Q: A methionine on one of the target's helices lies in the middle of this binding site. The target is a Gfo/Idh/MocA family oxidoreductase from Bacillota, and the binder is a nanobody.

Target: MKLGIIGAGMIVHDFLTFASEIPNLDLQAICATIAEKEVIEHLADSNNINKTYTDFKEFLLDEDVDTVYVAVPNHLHFQFSKDSLNAGKHVICEKPFTSNLREAKELFELAESKHLFYQMSKK

Starting nanobody: QVQLQESGGGLVQAGGSLRLSCAASGSSFIIPVMGWYRQAPGKQREFVAISEKKGTFVAGSVKGRFTISRDNAKNTVYLQMNSLEPEDTAVYYCNVAHDGTEYWGQGTQVTVSA

Structure prediction before any mutation:
């Protein structure tokens, strides 16, 4: 699994404390806003992540990324997940407290139609 | 379930110091990632500092003035704020993450007068 991370919050920091223990996980890229550039450069240096992006469209064009970990604020989960699936990337979304079943169903149907997976991160 | 309680905020003159505390309750484990964000009026919430398993990281805008530390026995993180400037005026939020779950405190007001 060649993973690209979207987000620079505490959830990403927590994930990275154990990411090296996950077998067959390759950390290819991390993407966040320009205001978060300092944080993602720190995370990349500390965790040997190959590339940093502050432009989500450039990040989705990275052919070394096959799977996107969506770890942004909850209200952004739908759009980032949808765009990642449309770019041919598998999606793992951080657990949202989603109250929008319609959006979740749309993403599962989109993933199925493209032979991709869309799933929530466990624990 | 983790609950966070910030303390130590208040009014201070420019050049002064404050020490913020954030106590995490309801956890039977040492929380591996603890940190601070702040939000000034009319601005987006911004990163201030983080304490991780192998070290700390502080935003460039406060580097050399703010120091983060922790007491694992109390599941408490501290933010030592020195050489305070009026631009540091904000609500300071404790933020922690463990096992894929993120928790936020209610915030503590820091006001720095000229």
């Amino acid at each position: 699994m060649k993973l690209g991370i979207i987000g620079a919050g505490m959830i990403v920091h927590d994930f990275l404390t154990f990411a090296s223990e996950i077998p067959n996980l390759d950390l290819q890229a991390i993407c966040a806003t320009i205001a978060e550039k300092e944080v993602i450069e720190h995370l990349a240096d500390s965790n040997n992540i190959n590339k940093t992006y502050t432009d989500f469209k450039e990040f989705l064009l990275d052919e070394d990324v096959d799977t996107v970990y969506v770890a942004v604020p909850n209200h952004l989960h739908f759009q980032f997940s949808k765009d990642s699936l449309n770019a041919g990337k598998h999606v793992i979304c951080e657990k949202p407290f989603t109250s929008n079943l319609r959006e979740a169903k749309e993403l599962f149907e989109l993933a199925e139609s493209k032979h991709l997976f869309y799933q929530m991160s466990k624990k | 379930q983790v609950q966070l309680q910030e303390s130590g905020g208040g009014l201070v003159q420019a050049g002064g110091s404050l020490r913020l505390s954030c106590a995490a309750s309801g956890s039977s484990f040492i929380i591996p990632v603890m940190g601070w964000y702040r939000q000034a009026p009319g601005k987006q919430r911004e990163f201030v500092a983080i304490s991780e398993k192998k070290g700390t990281f502080v935003a460039g805008s406060v580097k050399g003035r703010f120091t983060i530390s922790r007491d694992n026995a109390k599941n408490t993180v501290y933010l030592q704020m020195n050489s305070l400037e009026p631009e540091d005026t904000a609500v300071y939020y404790c933020n922690v993450a463990h096992d894929g779950t993120e928790y936020w405190g209610q915030g503590t007001q820091v006001t720095v007068s000229a």

How do the two meet?

A: All structures and binding effects here are inferred by computation, not measured. Numbering runs sequentially along each chain, without an antibody scheme. That methionine, target M10, lies against binder Y37, I50, N95 and A97. The binder's CDR3 loop meets target I11, D14 and K123, while its CDR2 reaches target H13, E38 and H42.

Q: In which direction does P32L+G35S+I50L+G100L in the nanobody push binding?

A: Steeply downward, in the prediction, so the starting design remains the current lead. Binder S35 now rests on target M10, and binder L100 reaches target F15 and F18. However, binder Y37 loses target M10 and binder A97 loses target I11. Giving two glycines side chains may disturb the existing fit, though no single replacement can be blamed.

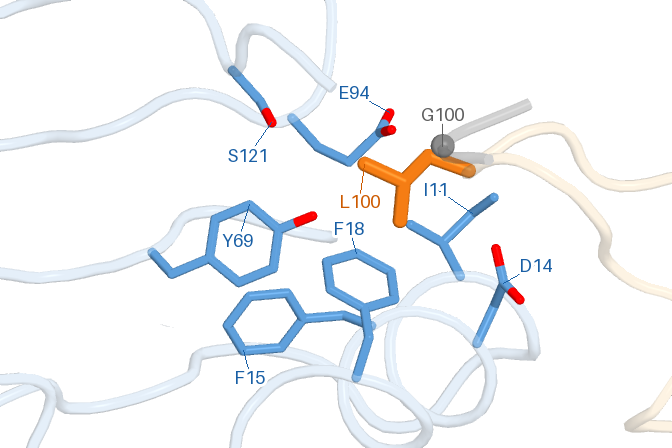
G100L is shown near target D14, F15 and F18, with the old side chain gray, the new one orange and target residues blue. These views use one predicted model apiece and draw its polar contacts as dashes; the text follows the consensus of the predictions, so the two can differ.

Q: Does E52R+H98K+D99I+G100M give the target a stronger partner than the current lead?

A: No, a far weaker one is predicted, with no reliable placement on the target. In the current lead, binder E52 hydrogen-bonds to target H13 and H42. Arginine is longer and oppositely charged, so it plausibly cannot do the same job, but the other replacements may also contribute.

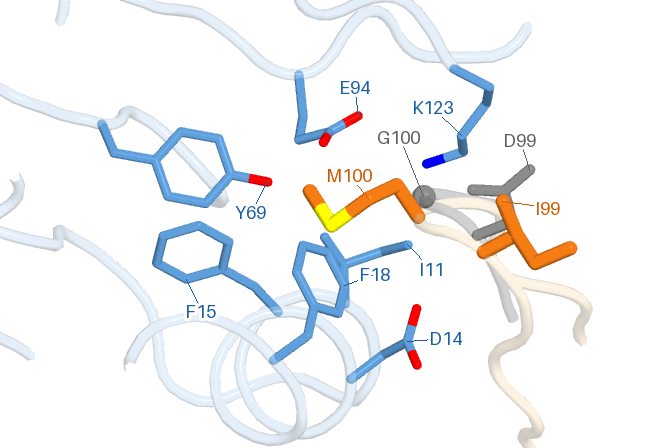
G100M+D99I is shown with target D14, F15, F18 and K123.

Q: Does I50V strengthen or weaken the complex?

A: It strengthens the modelled complex, and this mutant becomes the current lead. Binder position 50, in CDR2, sits against target M10 and H13 with either side chain, so the contacts alone do not explain the gain. Valine keeps isoleucine's branching with one carbon fewer, and may fit a tight space more comfortably.

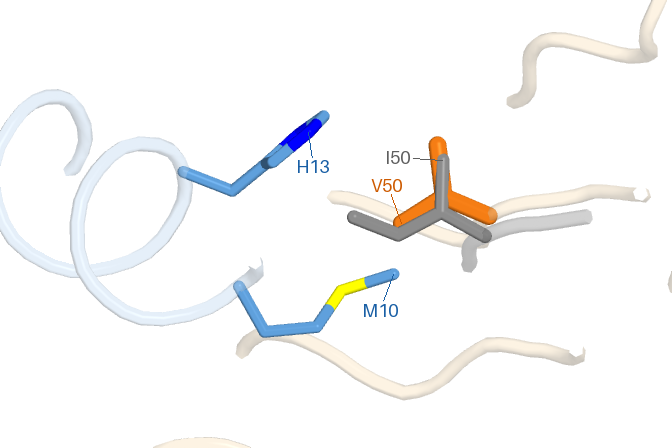
I50V is shown beside target M10 and H13.

Q: Does binding survive F57K+N95W intact?

A: No, predicted binding weakens greatly, and the mutant's position is uncertain. In the current lead, binder F57 in CDR2 lies across target E38, V39 and H42, while binder N95 in CDR3 touches target M10. Losing the flat ring at 57, crowding the methionine with tryptophan, or both could be responsible.

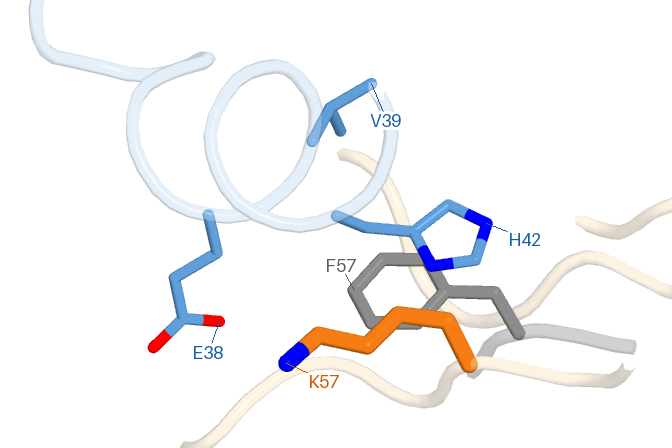
F57K is shown with target E38, V39 and H42.

Q: Say what T101E does to the interaction.

A: Nothing notable; the computed interaction holds, and the replacement is not kept. Binder T101 in CDR3 only grazes target I11 and K95, whereas glutamate forms a salt bridge with that lysine. Binder V33 gains contact with target M10 and D14, but binder K54 loses its hydrogen bond to the backbone of target S46. These changes may offset each other.

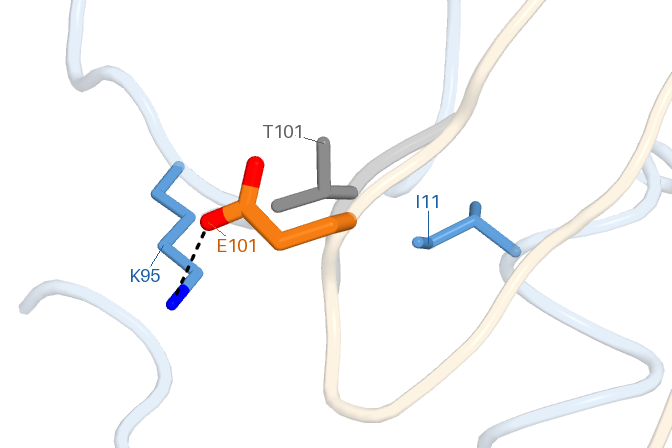
T101E is shown near target I11 and K95.

Q: Which way does V50I+D99R push binding?

A: Downward, by prediction, so the current lead stays. In CDR3, binder R99 keeps the backbone hydrogen bond to target D14 but loses the aspartate's contact with target K123. Binder I50 still touches target M10 and H13. Undoing the earlier gain from valine could account for the decline, so arginine need not be at fault.

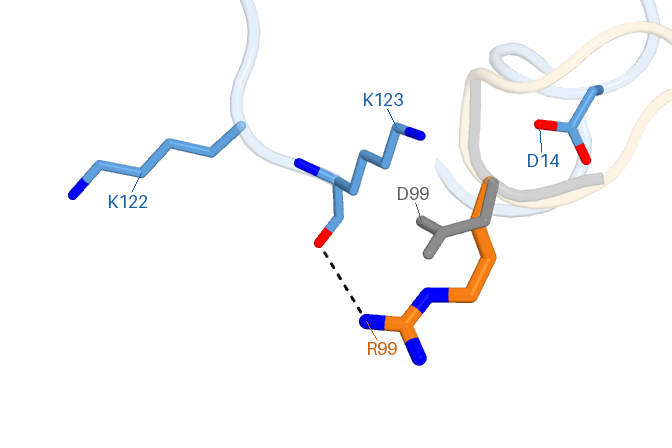
D99R is shown with target D14, K122 and K123.

Q: Does T101M give the target a stronger partner?

A: No, an equivalent one is expected, and it is set aside. Binder M101 merely brushes target I11, although binder V33 again picks up target M10 and D14. A longer hydrophobic side chain seems to find little to bury itself against here.

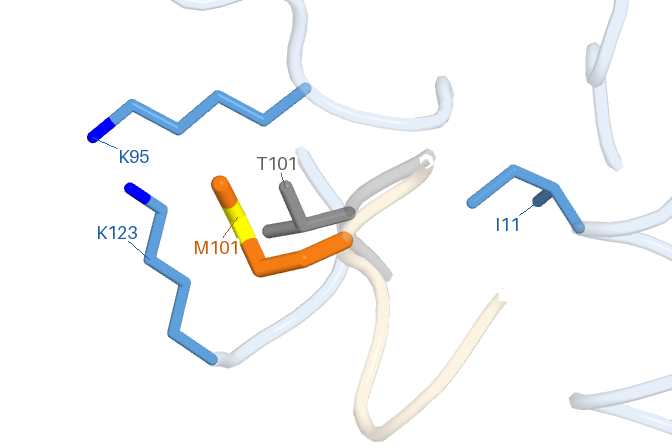
T101M is shown near target I11, K95 and K123.

Q: Is the complex strengthened or weakened by F57N+G100Q?

A: Greatly weakened, the model suggests, and no dependable arrangement emerges. Asparagine removes the binder's ring from target E38, V39 and H42. Glutamine adds bulk where binder G100 skims target I11, D14, E94 and K95. Either could be costly.

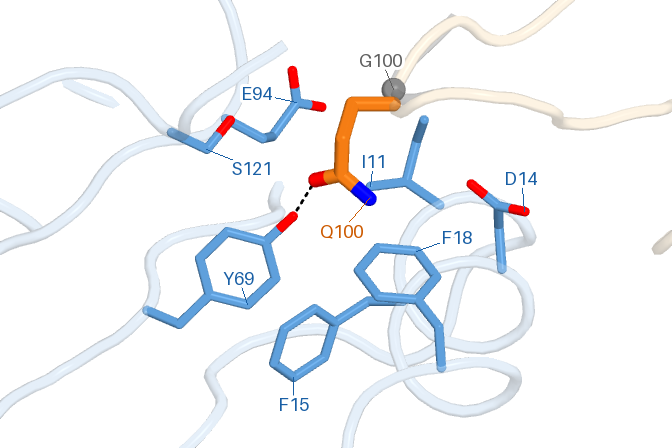
G100Q is shown with target I11, D14, F15 and E94.

Q: Does binding come through G35M+K54S+A97N+D99Y intact?

A: No, it is predicted to weaken sharply. Binder M35 reaches target M10 and H13, and binder N97 hydrogen-bonds to target D14. Against that, binder S54 lacks the bond to target S46, binder Y99 has no lasting contact, and binder Y37 and V50 both leave target M10. Added bulk around the methionine may displace its established partners.

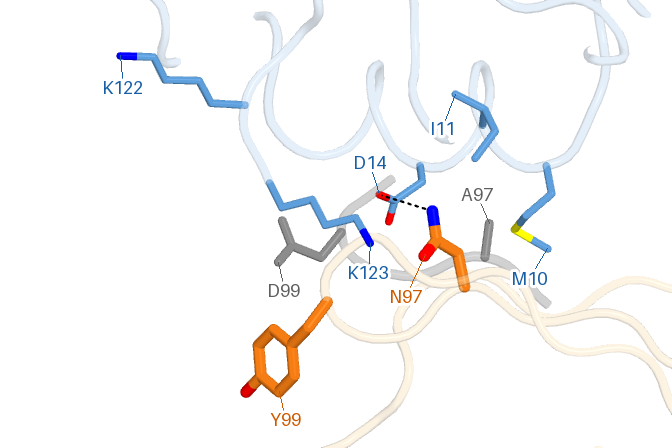
A97N+D99Y is shown with target M10, I11, D14 and K123.

Q: Say what P32K+D99R+T101E+E102D does to the interaction.

A: It tightens the predicted interaction, and all four replacements enter the current lead. In CDR3, the shorter binder D102 keeps contact with target I11 and adds a salt bridge to target K95. Binder R99 retains the backbone bond to target D14, binder E101 grazes target I11, and binder K32 in CDR1 makes no persistent contact. Binder V33 also gains target M10 and D14. The salt bridge may help, but the gain belongs to the combination.

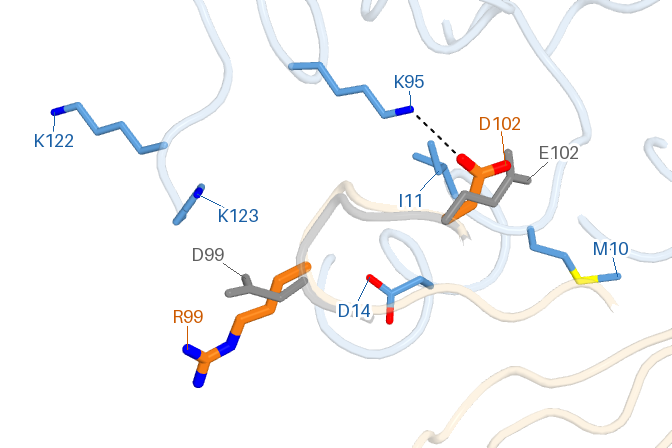
D99R+E102D is shown with target I11, D14, K95 and K123.

Q: In which direction does V33F+G35N+F57L+N95G move binding?

A: Far downward, as modelled, leaving the current lead unchanged. In CDR1, binder F33 extends to target T17 and binder N35 meets target M10. Binder L57 keeps the phenylalanine's partners. Yet binder G95 hardly reaches target M10, and binder F47 and V50 lose it, which suggests a poorer fit around the methionine.

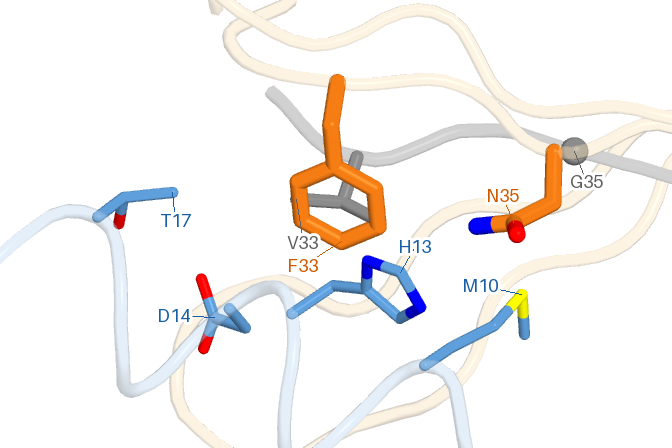
V33F+G35N is shown with target M10, H13, D14 and T17.

Q: Does K53N+V58L make a stronger partner than the current lead?

A: No, a comparable one in the prediction, and neither CDR2 replacement is kept. Binder N53 rests on target T17 as the lysine does, and binder position 58 remains only marginally in touch with target E38. That threonine contact apparently needs no positive charge.

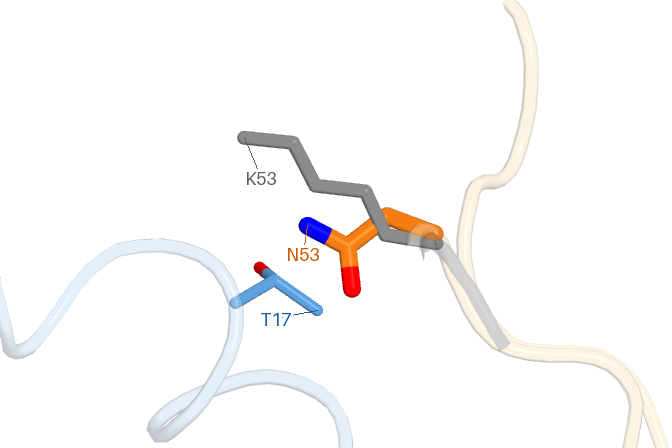
K53N is shown beside target T17.

Q: Does V50M+V96R+G100E+E101R strengthen or weaken the complex?

A: It severely weakens the computed complex, leaving no trustworthy geometry. Methionine lengthens binder position 50 against target M10 and H13. The other replacements alter charge along a stretch of CDR3 that lightly touches target M10, I11, D14, E94 and K95. Crowding and mismatched charges are both possible causes.

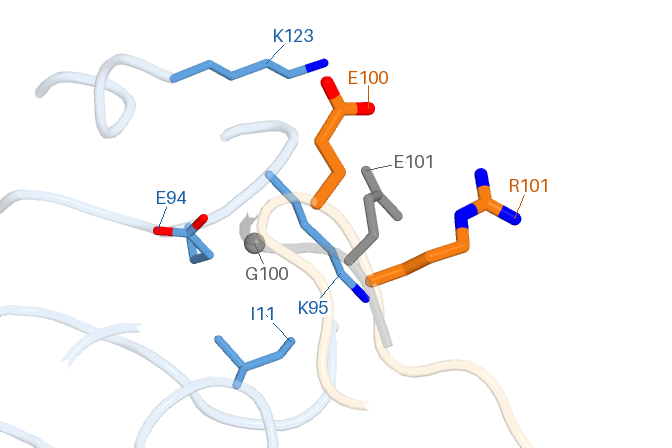
G100E+E101R is laid onto the earlier design's pose, near target I11, E94, K95 and K123.

Q: Does binding survive A97G intact?

A: Yes, predicted binding is intact, though without a gain the current lead keeps alanine. Removing its methyl group turns binder position 97's packing against target M10 into glancing contact with target M10, I11 and D14. Binder K32 takes over target T17 from binder K53, and binder E52 adds packing with target H42. The methyl appears dispensable.

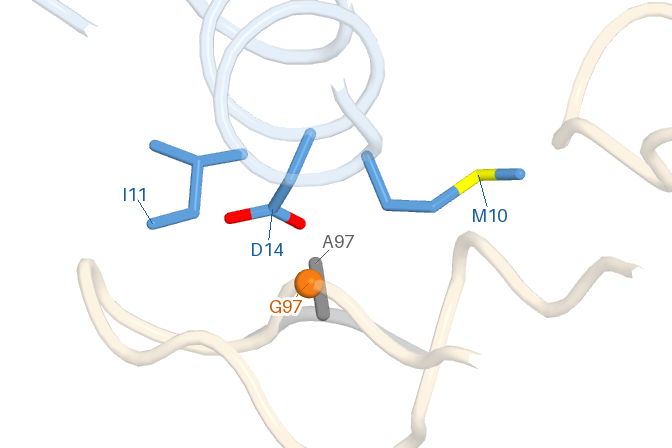
A97G is shown with target M10, I11 and D14.

Q: What does E52Q+F57L+V58L+D102E do to the interaction?

A: It loosens the modelled interaction greatly. Binder Q52 loses the hydrogen bonds to target H13 and H42, and binder L57 and L58 do not reach target E38. Binder E102 keeps the salt bridge with target K95 but leaves target I11. Glutamine is about the size of glutamate, so the histidines may prefer a charged acceptor, though that replacement is not tested alone.

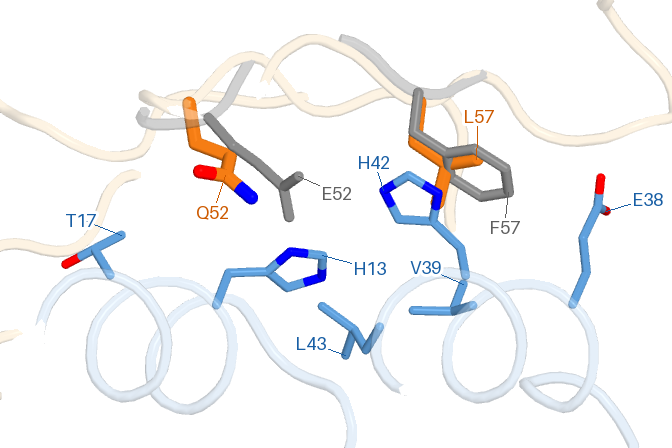
F57L+E52Q is shown with target H13, E38, V39 and H42.

Q: Which way does K53P+A59P push binding?

A: Upward, by prediction, making this mutant the current lead. Binder position 53 still rests on target T17, and 59 still grazes target E38. Binder E52 adds packing with target H42, while binder V33 loses target M10. These small shifts explain little. Proline restricts the backbone, so one or both replacements may hold CDR2 in a suitable shape.

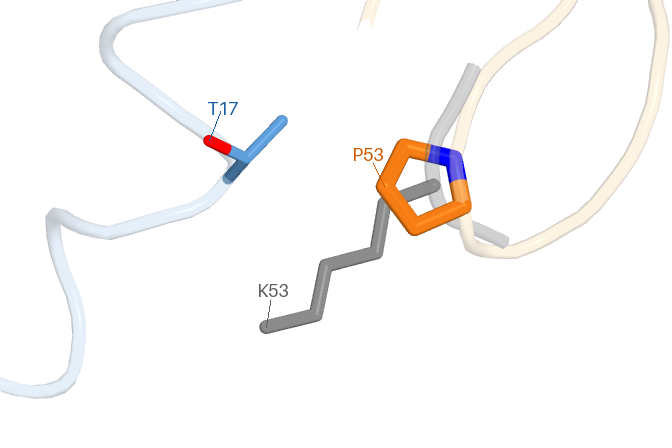
K53P is shown beside target T17.

Q: Does F57L alone give the target a stronger partner?

A: No, a weaker one is predicted, so phenylalanine stays. Binder L57 touches target V39 and H42 but here loses E38, and binder E52 no longer packs against target H42. New contacts from binder V33 to target M10, and from binder K54 to target S46 and N47, do not compensate. A broad aromatic ring probably covers this helix better than leucine can.

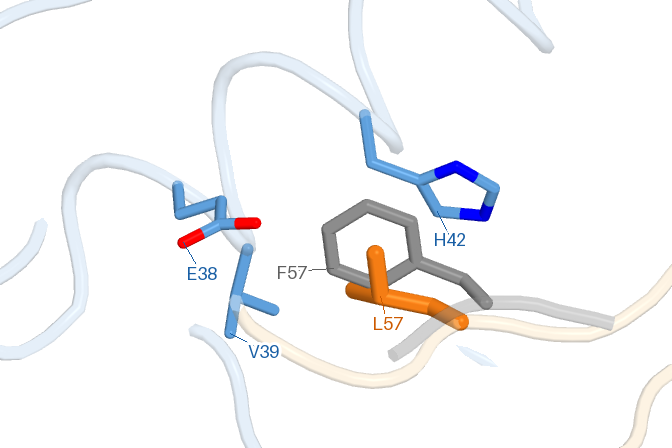
F57L is shown with target E38, V39 and H42.

Q: Which design comes out best overall?

A: The one carrying P32K+I50V+K53P+A59P+D99R+T101E+E102D. It is predicted to bind far better than the start, and its interface is modelled with confidence.

Its sequence: QVQLQESGGGLVQAGGSLRLSCAASGSSFIIKVMGWYRQAPGKQREFVAVSEPKGTFVPGSVKGRFTISRDNAKNTVYLQMNSLEPEDTAVYYCNVAHRGEDYWGQGTQVTVSA

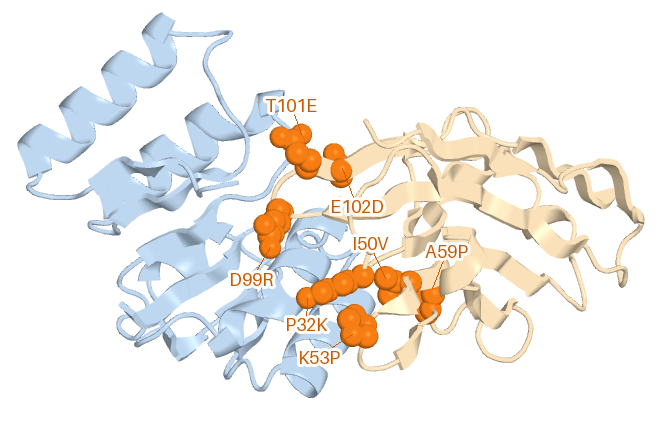
The whole final complex is shown with the target pale blue, the binder pale orange and side chains that differ from the start as orange spheres.

Q: What does this target want from a binder?

A: The predictions favor a close, uncrowded fit around target M10, supplied by binder Y37, F47, V50, N95 and A97. Valine outperforms isoleucine at 50, and either alanine or glycine serves at 97. They also favor aromatic binder F57 across target E38, V39 and H42, and apparently acidic binder E52 between target H13 and H42.

Around that core, binder K54, G60 and R99 make hydrogen bonds involving backbone atoms with target S46, E38 and D14, respectively. The CDR2 prolines are favored as a pair. Acidic CDR3 residues seem to suit the nearby lysines: in the final model, binder E101 pairs with target K123, while binder D102 rests on target I11 without its earlier salt bridge. A new salt bridge alone, however, does not ensure a predicted gain.

The predictions discourage giving up the ring at binder position 57. They also warn against enlarging binder G35 or G100 and against removing the charge of binder E52, although that evidence comes only from combined replacements. Mutants that add contacts while pulling established partners off target M10 are predicted to fare much worse when binder Y37 or V50 is among those displaced.